# Editing a minibinder against a Meiothermus Rieske protein

The binder covered a patch of short strands and loops on a Rieske domain-containing protein from an unclassified Meiothermus. Hydrophobic strand residues lay between a loop of small, mostly polar residues and a loop bearing tyrosine and histidine.

Target sequence: MKRRLLLKGLLGLWAGPGAAQQPRVRVAAVSQFPEVGSYVNFSYLNRPATVIRVAKPPHITPQYLQAGPDVYLSGYLRECPHNGCEVRFHPSASTLLVCYCHGSLFRRADGRLEAGVAGEDLPGLRLELEGEDVVVVGLANPA

Starting binder, 77 residues: SYLREVLREMQRFYREEILRIEDPEERQEAMSDYFELVVEFYEEYQANPEKFKRTPREIVREFKRKFFAARRRRRAA

A model of the two together, with the target as the first chain:
């Protein structure tokens, strides 16, 4: 049975608000990340988000999607963990993301808090490849 | 550590001076000038940490001097 047709047969119990679904969202083709530092901003669950091509990490962990021989991608919500302020790219900052609300600095390479009052790292995204497309499939650390 | 001490003092300056600017447009300009200089320091330090021979206090003093010089140029234009 195909997934879409089976859901129609489930008697209209389609939306389960108590067990929130994490939608799959196509972000971009891998070719839209031609070099380290390439990024795509988008919205996930109505929250600002990004996927960034990063340098090969010193230790490969599940946070990274390897989308090619030297293509490593990492994704984050662009929300400051302290108070939900939007975290932004700065034109002069090649390695950081910046929260203007209180000055917190986060590393693009791994989302970790470099300095500031945020107290936590940026929330991560789970990434997969679907063919040649980068897809967000959920939050990395759902509460 | 050297990096953490410098950034802590810069962020104290941000909270105590820049975020307290009442005029929203002036505050936005100051925030932009601040982050330009913070990022410049951070990336230069990460590229060549061994070249930083001055104390954290001396680095922060120069950072503030550059910040206020940039603001004076912006106001005079």
């Amino acid at each position: 049975m195909k997934r879409r047709l089976l859901l129609k047969g489930l008697l209209g119990l389609w939306a389960g608000p108590g067990a929130a679904q994490q939608p799959r969202v196509r972000v971009a083709a891998v070719s839209q990340f031609p070099e380290v530092g390439s990024y795509v901003n988008f919205s996930y669950l109505n929250r600002p988000a990004t996927v960034i091509r990063v340098a090969k990490p010193p230790h490969i962990t599940p946070q990274y999607l390897q989308a090619g021989p030297d293509v490593y991608l990492s994704g984050y919500l662009r929300e400051c963990p302290h108070n939900g302020c939007e975290v932004r790219f700065h034109p002069s900052a090649s390695t950081l993301l910046v929260c203007y609300c209180h000055g917190s600095l986060f590393r693009r390479a791994d989302g970790r808090l470099e300095a500031g009052v945020a107290g936590e790292d940026l929330p991560g995204l789970r990434l997969e490849l679907e063919g040649e497309d980068v897809v967000v499939v959920g939050l990395a650390n759902p509460a | 550590s050297y990096l953490r001490e410098v950034l802590r003092e810069m962020q104290r300056f941000y909270r105590e001076e820049i975020l307290r600017i009442e005029d929203p447009e002036e505050r936005q300009e100051a925030m932009s000038d601040y982050f330009e200089l913070v990022v410049e320091f951070y990336e230069e330090y990460q590229a060549n940490p061994e070249k930083f021979k001055r104390t954290p206090r001396e680095i922060v003093r120069e950072f503030k001097r550059k910040f206020f010089a940039a603001r004076r140029r912006r106001r005079a234009a």

Binder helix 1 reached the target's Y100 loop and the region around A115, while helix 2 crossed the strands to the target's S92–T95 loop. All structures and effects on binding described here were computed, and none was measured in a laboratory. Each mutant was made from, and compared with, the best design so far, called the template.

## Mutant 1: F68Y

Binder F68, on helix 3, had no stable contact with the target. F68Y ranked about the same and was not kept. Tyrosine also stayed out of the interface, so its hydroxyl presumably had nothing to add.

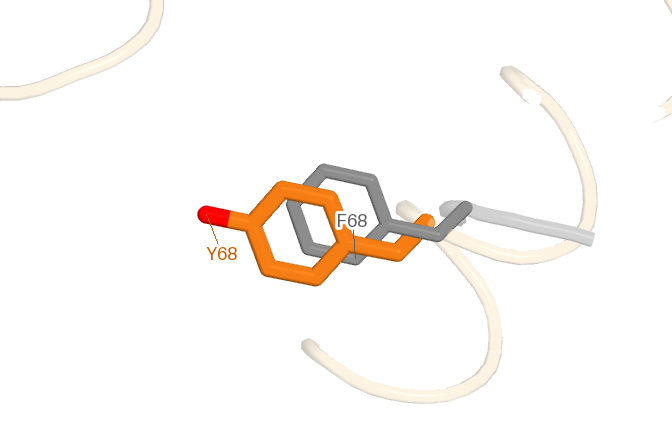
F68Y, with the old side chain gray and the new one orange; target residues, blue in other close-ups, are too distant to appear. Dashes in these pictures mark polar contacts in a single prediction; the description keeps to bonds found in a majority of the models.

## Mutant 2: M31Q

Binder M31, on helix 2, rested against target Y100. M31Q was predicted to strengthen binding and entered the template. Glutamine preserved the packing and added a hydrogen bond to the Y100 backbone. An amide of similar reach probably suited this loop because it could engage both side chain and main chain.

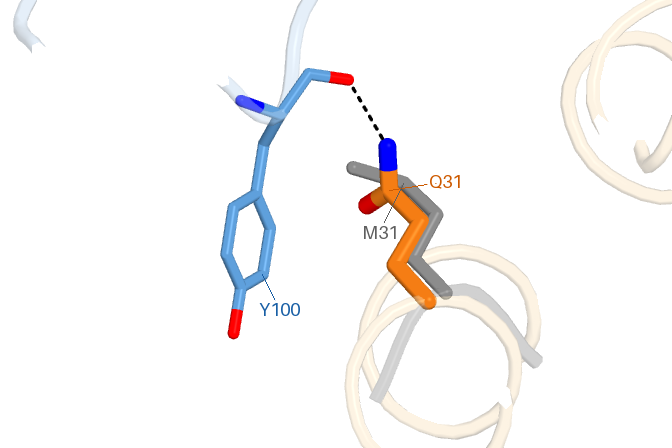
M31Q beside target Y100.

## Mutant 3: L7V

Binder L7, on helix 1, lay against target A115. L7V ranked far worse and was dropped. Valine still reached A115, but despite new contacts elsewhere, binder Q11 lost its packing with A115 and binder F35 with target L105. The shorter, beta-branched side chain may have changed how the helices sat.

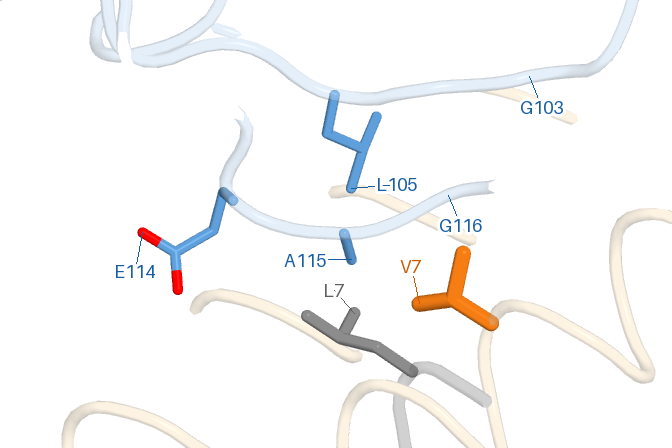
L7V near target L105, E114 and A115.

## Mutant 4: L19E

Binder L19, on helix 1, only grazed target Y100, C101 and H102. L19E was a far poorer predicted binder, so leucine stayed. Glutamate did form a hydrogen bond to H102, but the cost of partly shielding a charge from water may have outweighed it.

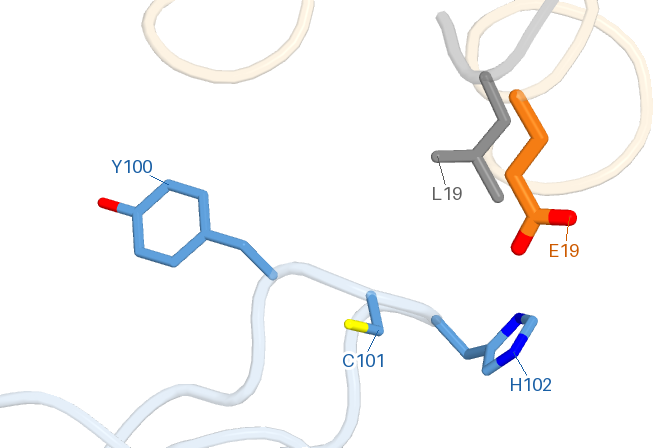
L19E beside target Y100, C101 and H102.

## Mutant 5: Q31Y

Q31Y replaced the binder glutamine that touched target Y100 and bonded to its backbone. The modelled interface deteriorated sharply, and Q31 was retained. Tyrosine kept the packing without the bond, and binder Q11 and E43 lost bonds to the backbone of target G116 and T95, respectively. The bulky ring probably disturbed the wider fit.

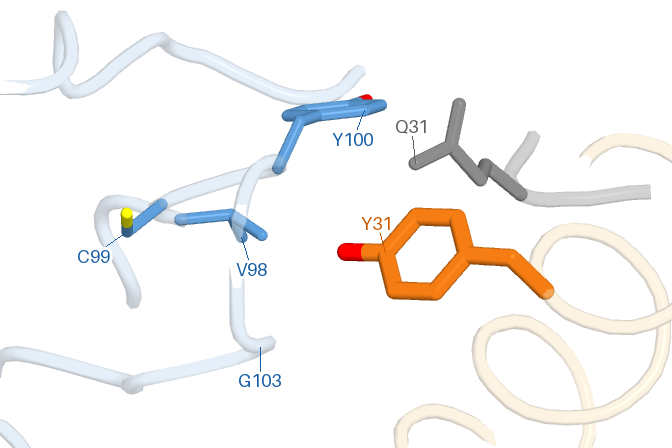
Q31Y with target V98, C99, Y100 and G103.

## Mutant 6: Q31E

Q31E exchanged the amide facing target Y100 for a carboxylate of almost identical shape. It was predicted to weaken binding greatly and was discarded. The binder could not be placed reliably, leaving no new contacts to interpret. If glutamine donated its hydrogen bond to a backbone carbonyl, charged glutamate could not have done the same.

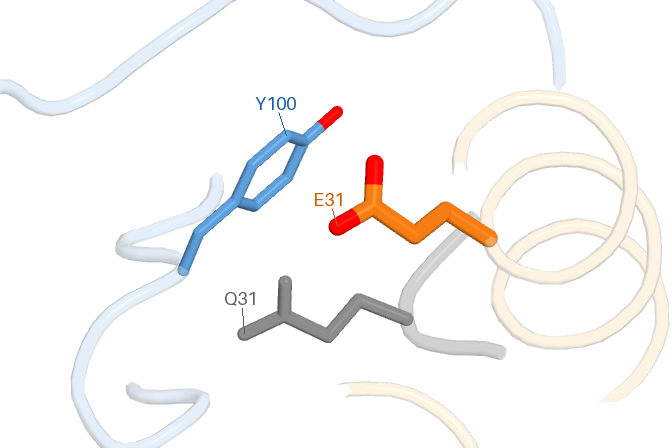
Q31E beside target Y100.

## Mutant 7: L7N and E43Q

L7N changed the binder leucine touching target A115. E43Q changed a helix 2 glutamate that bonded to the side chains and backbone of target S94 and T95. The pair ranked far worse and was not kept. No dependable binding arrangement emerged. Lost hydrophobic packing, altered hydrogen bonding or both could have been responsible.

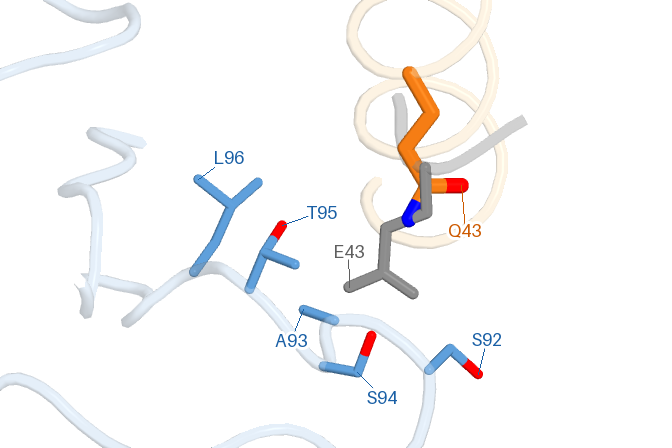
E43Q, one of the two edits, near target S92–L96.

## Mutant 8: Q11I

Binder Q11, on helix 1, bonded to the backbone of target G103 and G116 and touched A115. With Q11I the modelled interface improved, giving a new template. Isoleucine gave up the bonds and nestled against G103 and A115, while binder L7 gained contact with target L105. Close nonpolar packing against these small residues was apparently worth more than bonds that water could also supply.

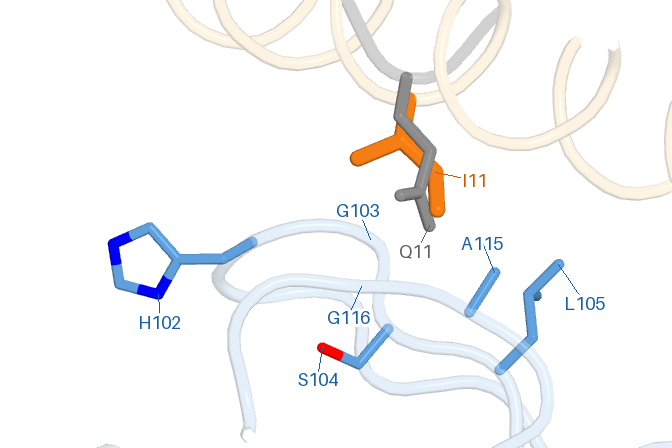
Q11I among target G103, L105, A115 and G116.

## Mutant 9: F67W

Binder F67, on helix 3, made no lasting target contact. F67W left predicted binding essentially unchanged, and the template stood. The larger ring found no target partner either, consistent with this position lying outside the interface.

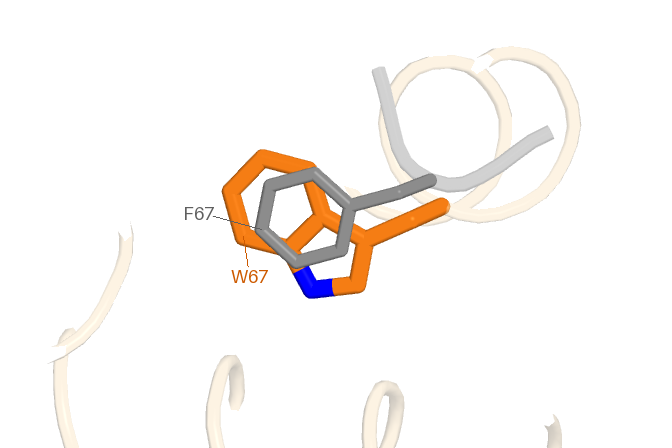
F67W, with no target residue near enough to draw.

## Mutant 10: L3I and E43Q

Binder L3, on helix 1, brushed target E114, while binder E43 bonded to target S94 and T95. Together, L3I and E43Q ranked worse and were set aside. I3 had no persistent contact, and Q43 bonded to S94 but lost T95. The reduced loop contact was a plausible cause, although neither edit was tested alone.

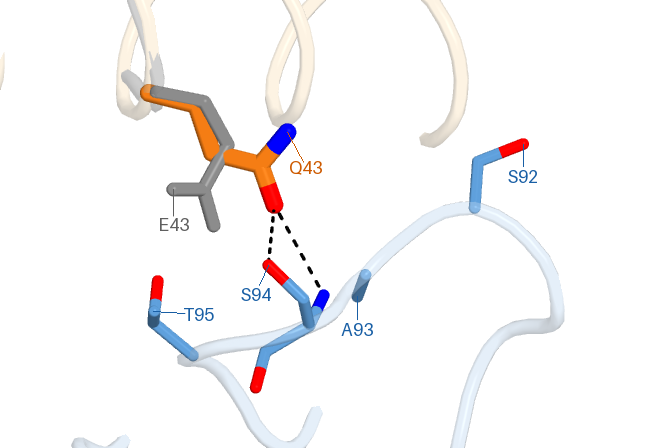
E43Q, one of the two edits, facing target S92–T95.

## Mutant 11: Q28R and V39G

On binder helix 2, Q28 had no regular target partner and V39 leaned on target A93. The mutant combining Q28R and V39G was a better predicted binder, and both edits were carried forward. R28 also lacked a stable contact, and G39 only skimmed target S92 and A93. Binder E36 gained packing against S92, while E43 lost its bond to the target S94 side chain. Removing valine may have let the helix settle nearer the loop, but the edits' contributions could not be separated.

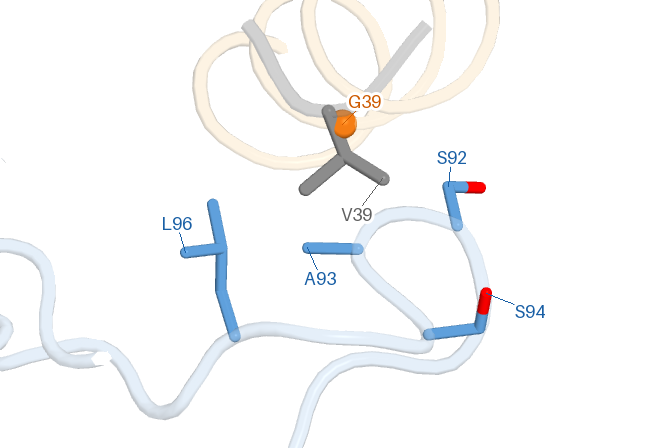
V39G, one of the two edits, near target S92, A93, S94 and L96.

## Mutant 12: Y14T

Binder Y14, on helix 1, lay against target Y100, H102 and G103 and bonded to the Y100 backbone. Y14T was predicted to weaken binding severely, so tyrosine remained. Threonine made only glancing contact with H102. Although it also carried a hydroxyl, it was probably too short to replace either the ring's packing or its bond.

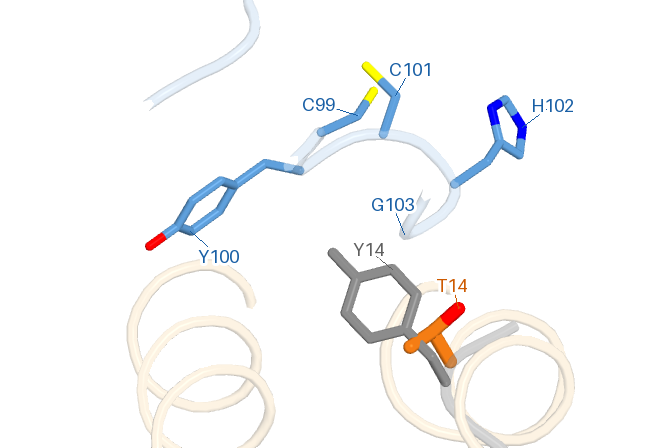
Y14T beside target C99–G103.

## Mutant 13: E43M

Binder E43 touched target A93, S94 and T95, bonding to the backbone of the latter two and to the T95 side chain. With E43M the modelled interface deteriorated, and the edit was dropped. Methionine scarcely reached S94, likely because it offered no good acceptor for the loop's amides and hydroxyls.

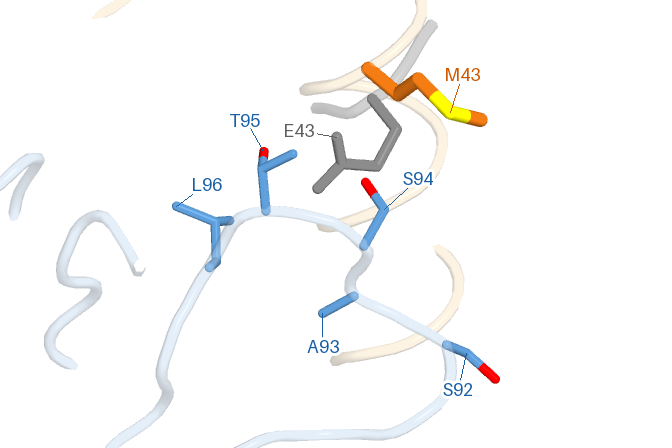
E43M facing target S92–L96.

## Mutant 14: R20K

Binder R20, on helix 1, did not consistently touch the target. R20K ranked about level with the template and was not adopted. Lysine kept the positive charge and likewise made no stable contact, so the target presumably met much the same surface.

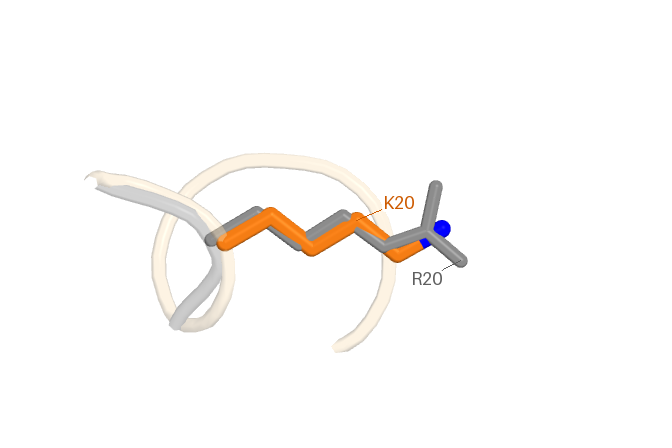
R20K, with no target residue within drawing range.

## Mutant 15: Y14L and F35Y

Y14L replaced the binder tyrosine on the target's Y100 loop. F35Y added a hydroxyl to the helix 2 ring that touched target H90, V98, Y100, G103 and L105. This mutant was a far poorer predicted binder and was discarded. L14 merely brushed G103, Y35 kept only H90 and V98, and binder Q31 lost its bond to Y100. Given the Y14T result, losing the ring at position 14 may have been enough, leaving the cost of F35Y uncertain.

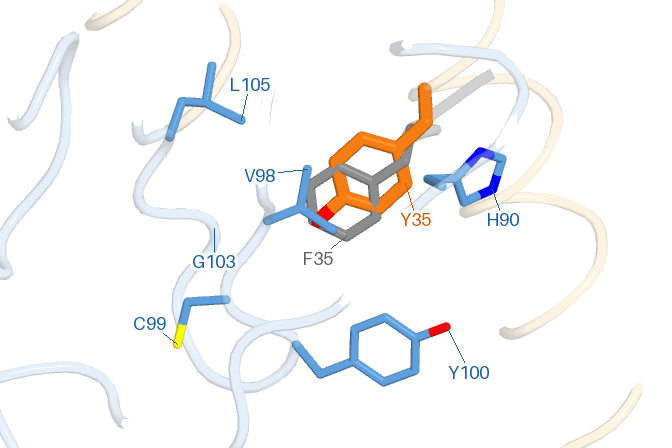
F35Y, one of the two edits, among target H90, V98, Y100, G103 and L105.

## Mutant 16: S32D and G39I

On helix 2, the backbone of binder S32 bonded to target H90, and G39 lightly touched target S92 and A93. S32D with G39I ranked worse, leaving the template unchanged. D32 bonded to target Y100, and I39 met H90, which binder F35 no longer touched. Binder R28 reached Y100 but also approached the like-charged target R88. Crowding at position 39 or charge repulsion might have explained the decline, but neither edit was isolated.

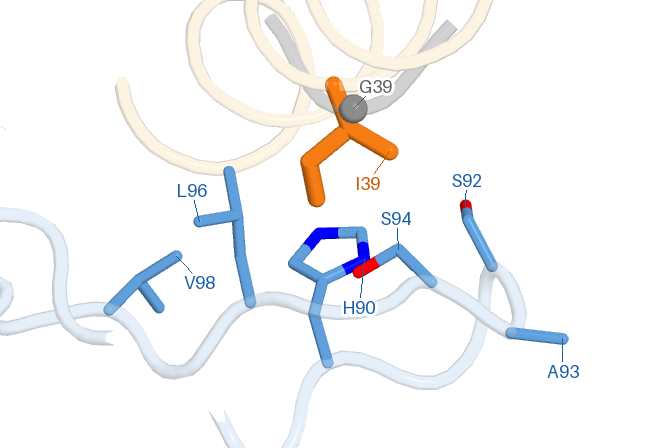
G39I, one of the two edits, near target H90, S92, A93 and L96.

## The final design and what the target favored

The best design was mutant 11, carrying Q11I, Q28R, M31Q and V39G. It ranked far better than the start, and its interface was predicted with confidence.

Final binder: SYLREVLREMIRFYREEILRIEDPEERREAQSDYFELVGEFYEEYQANPEKFKRTPREIVREFKRKFFAARRRRRAA

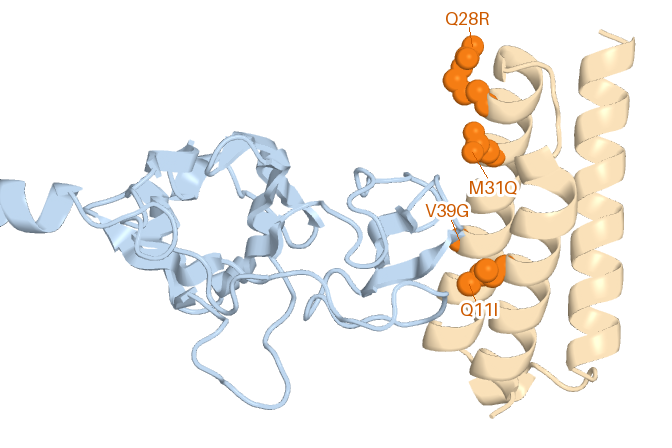
The final complex, with the target pale blue, the binder pale orange and side chains that differ from the start as orange spheres.

The predictions favored a hydrophobic center, with binder F35 over target V98 and L105, and binder L7 and I11 covering target G103, L105 and A115. Binder Y42 touched target L96 and bonded to E114, although it was never varied. At the target's Y100 loop, they favored tyrosine at binder position 14 and glutamine at 31, each combining packing with a bond to the target backbone. At the S92–T95 loop, they favored glutamate at binder position 43 and, less certainly, minimal bulk at 39.

The same predictions argued against shortening binder L7, removing the ring at 14, or placing an acid at 19, an acid or bulky ring at 31, or a nonpolar side chain at 43. Conservative edits away from the interface made little difference. Hydrogen bonds alone were a poor guide: the modelled interface improved when position 11 lost them and deteriorated when position 19 gained one.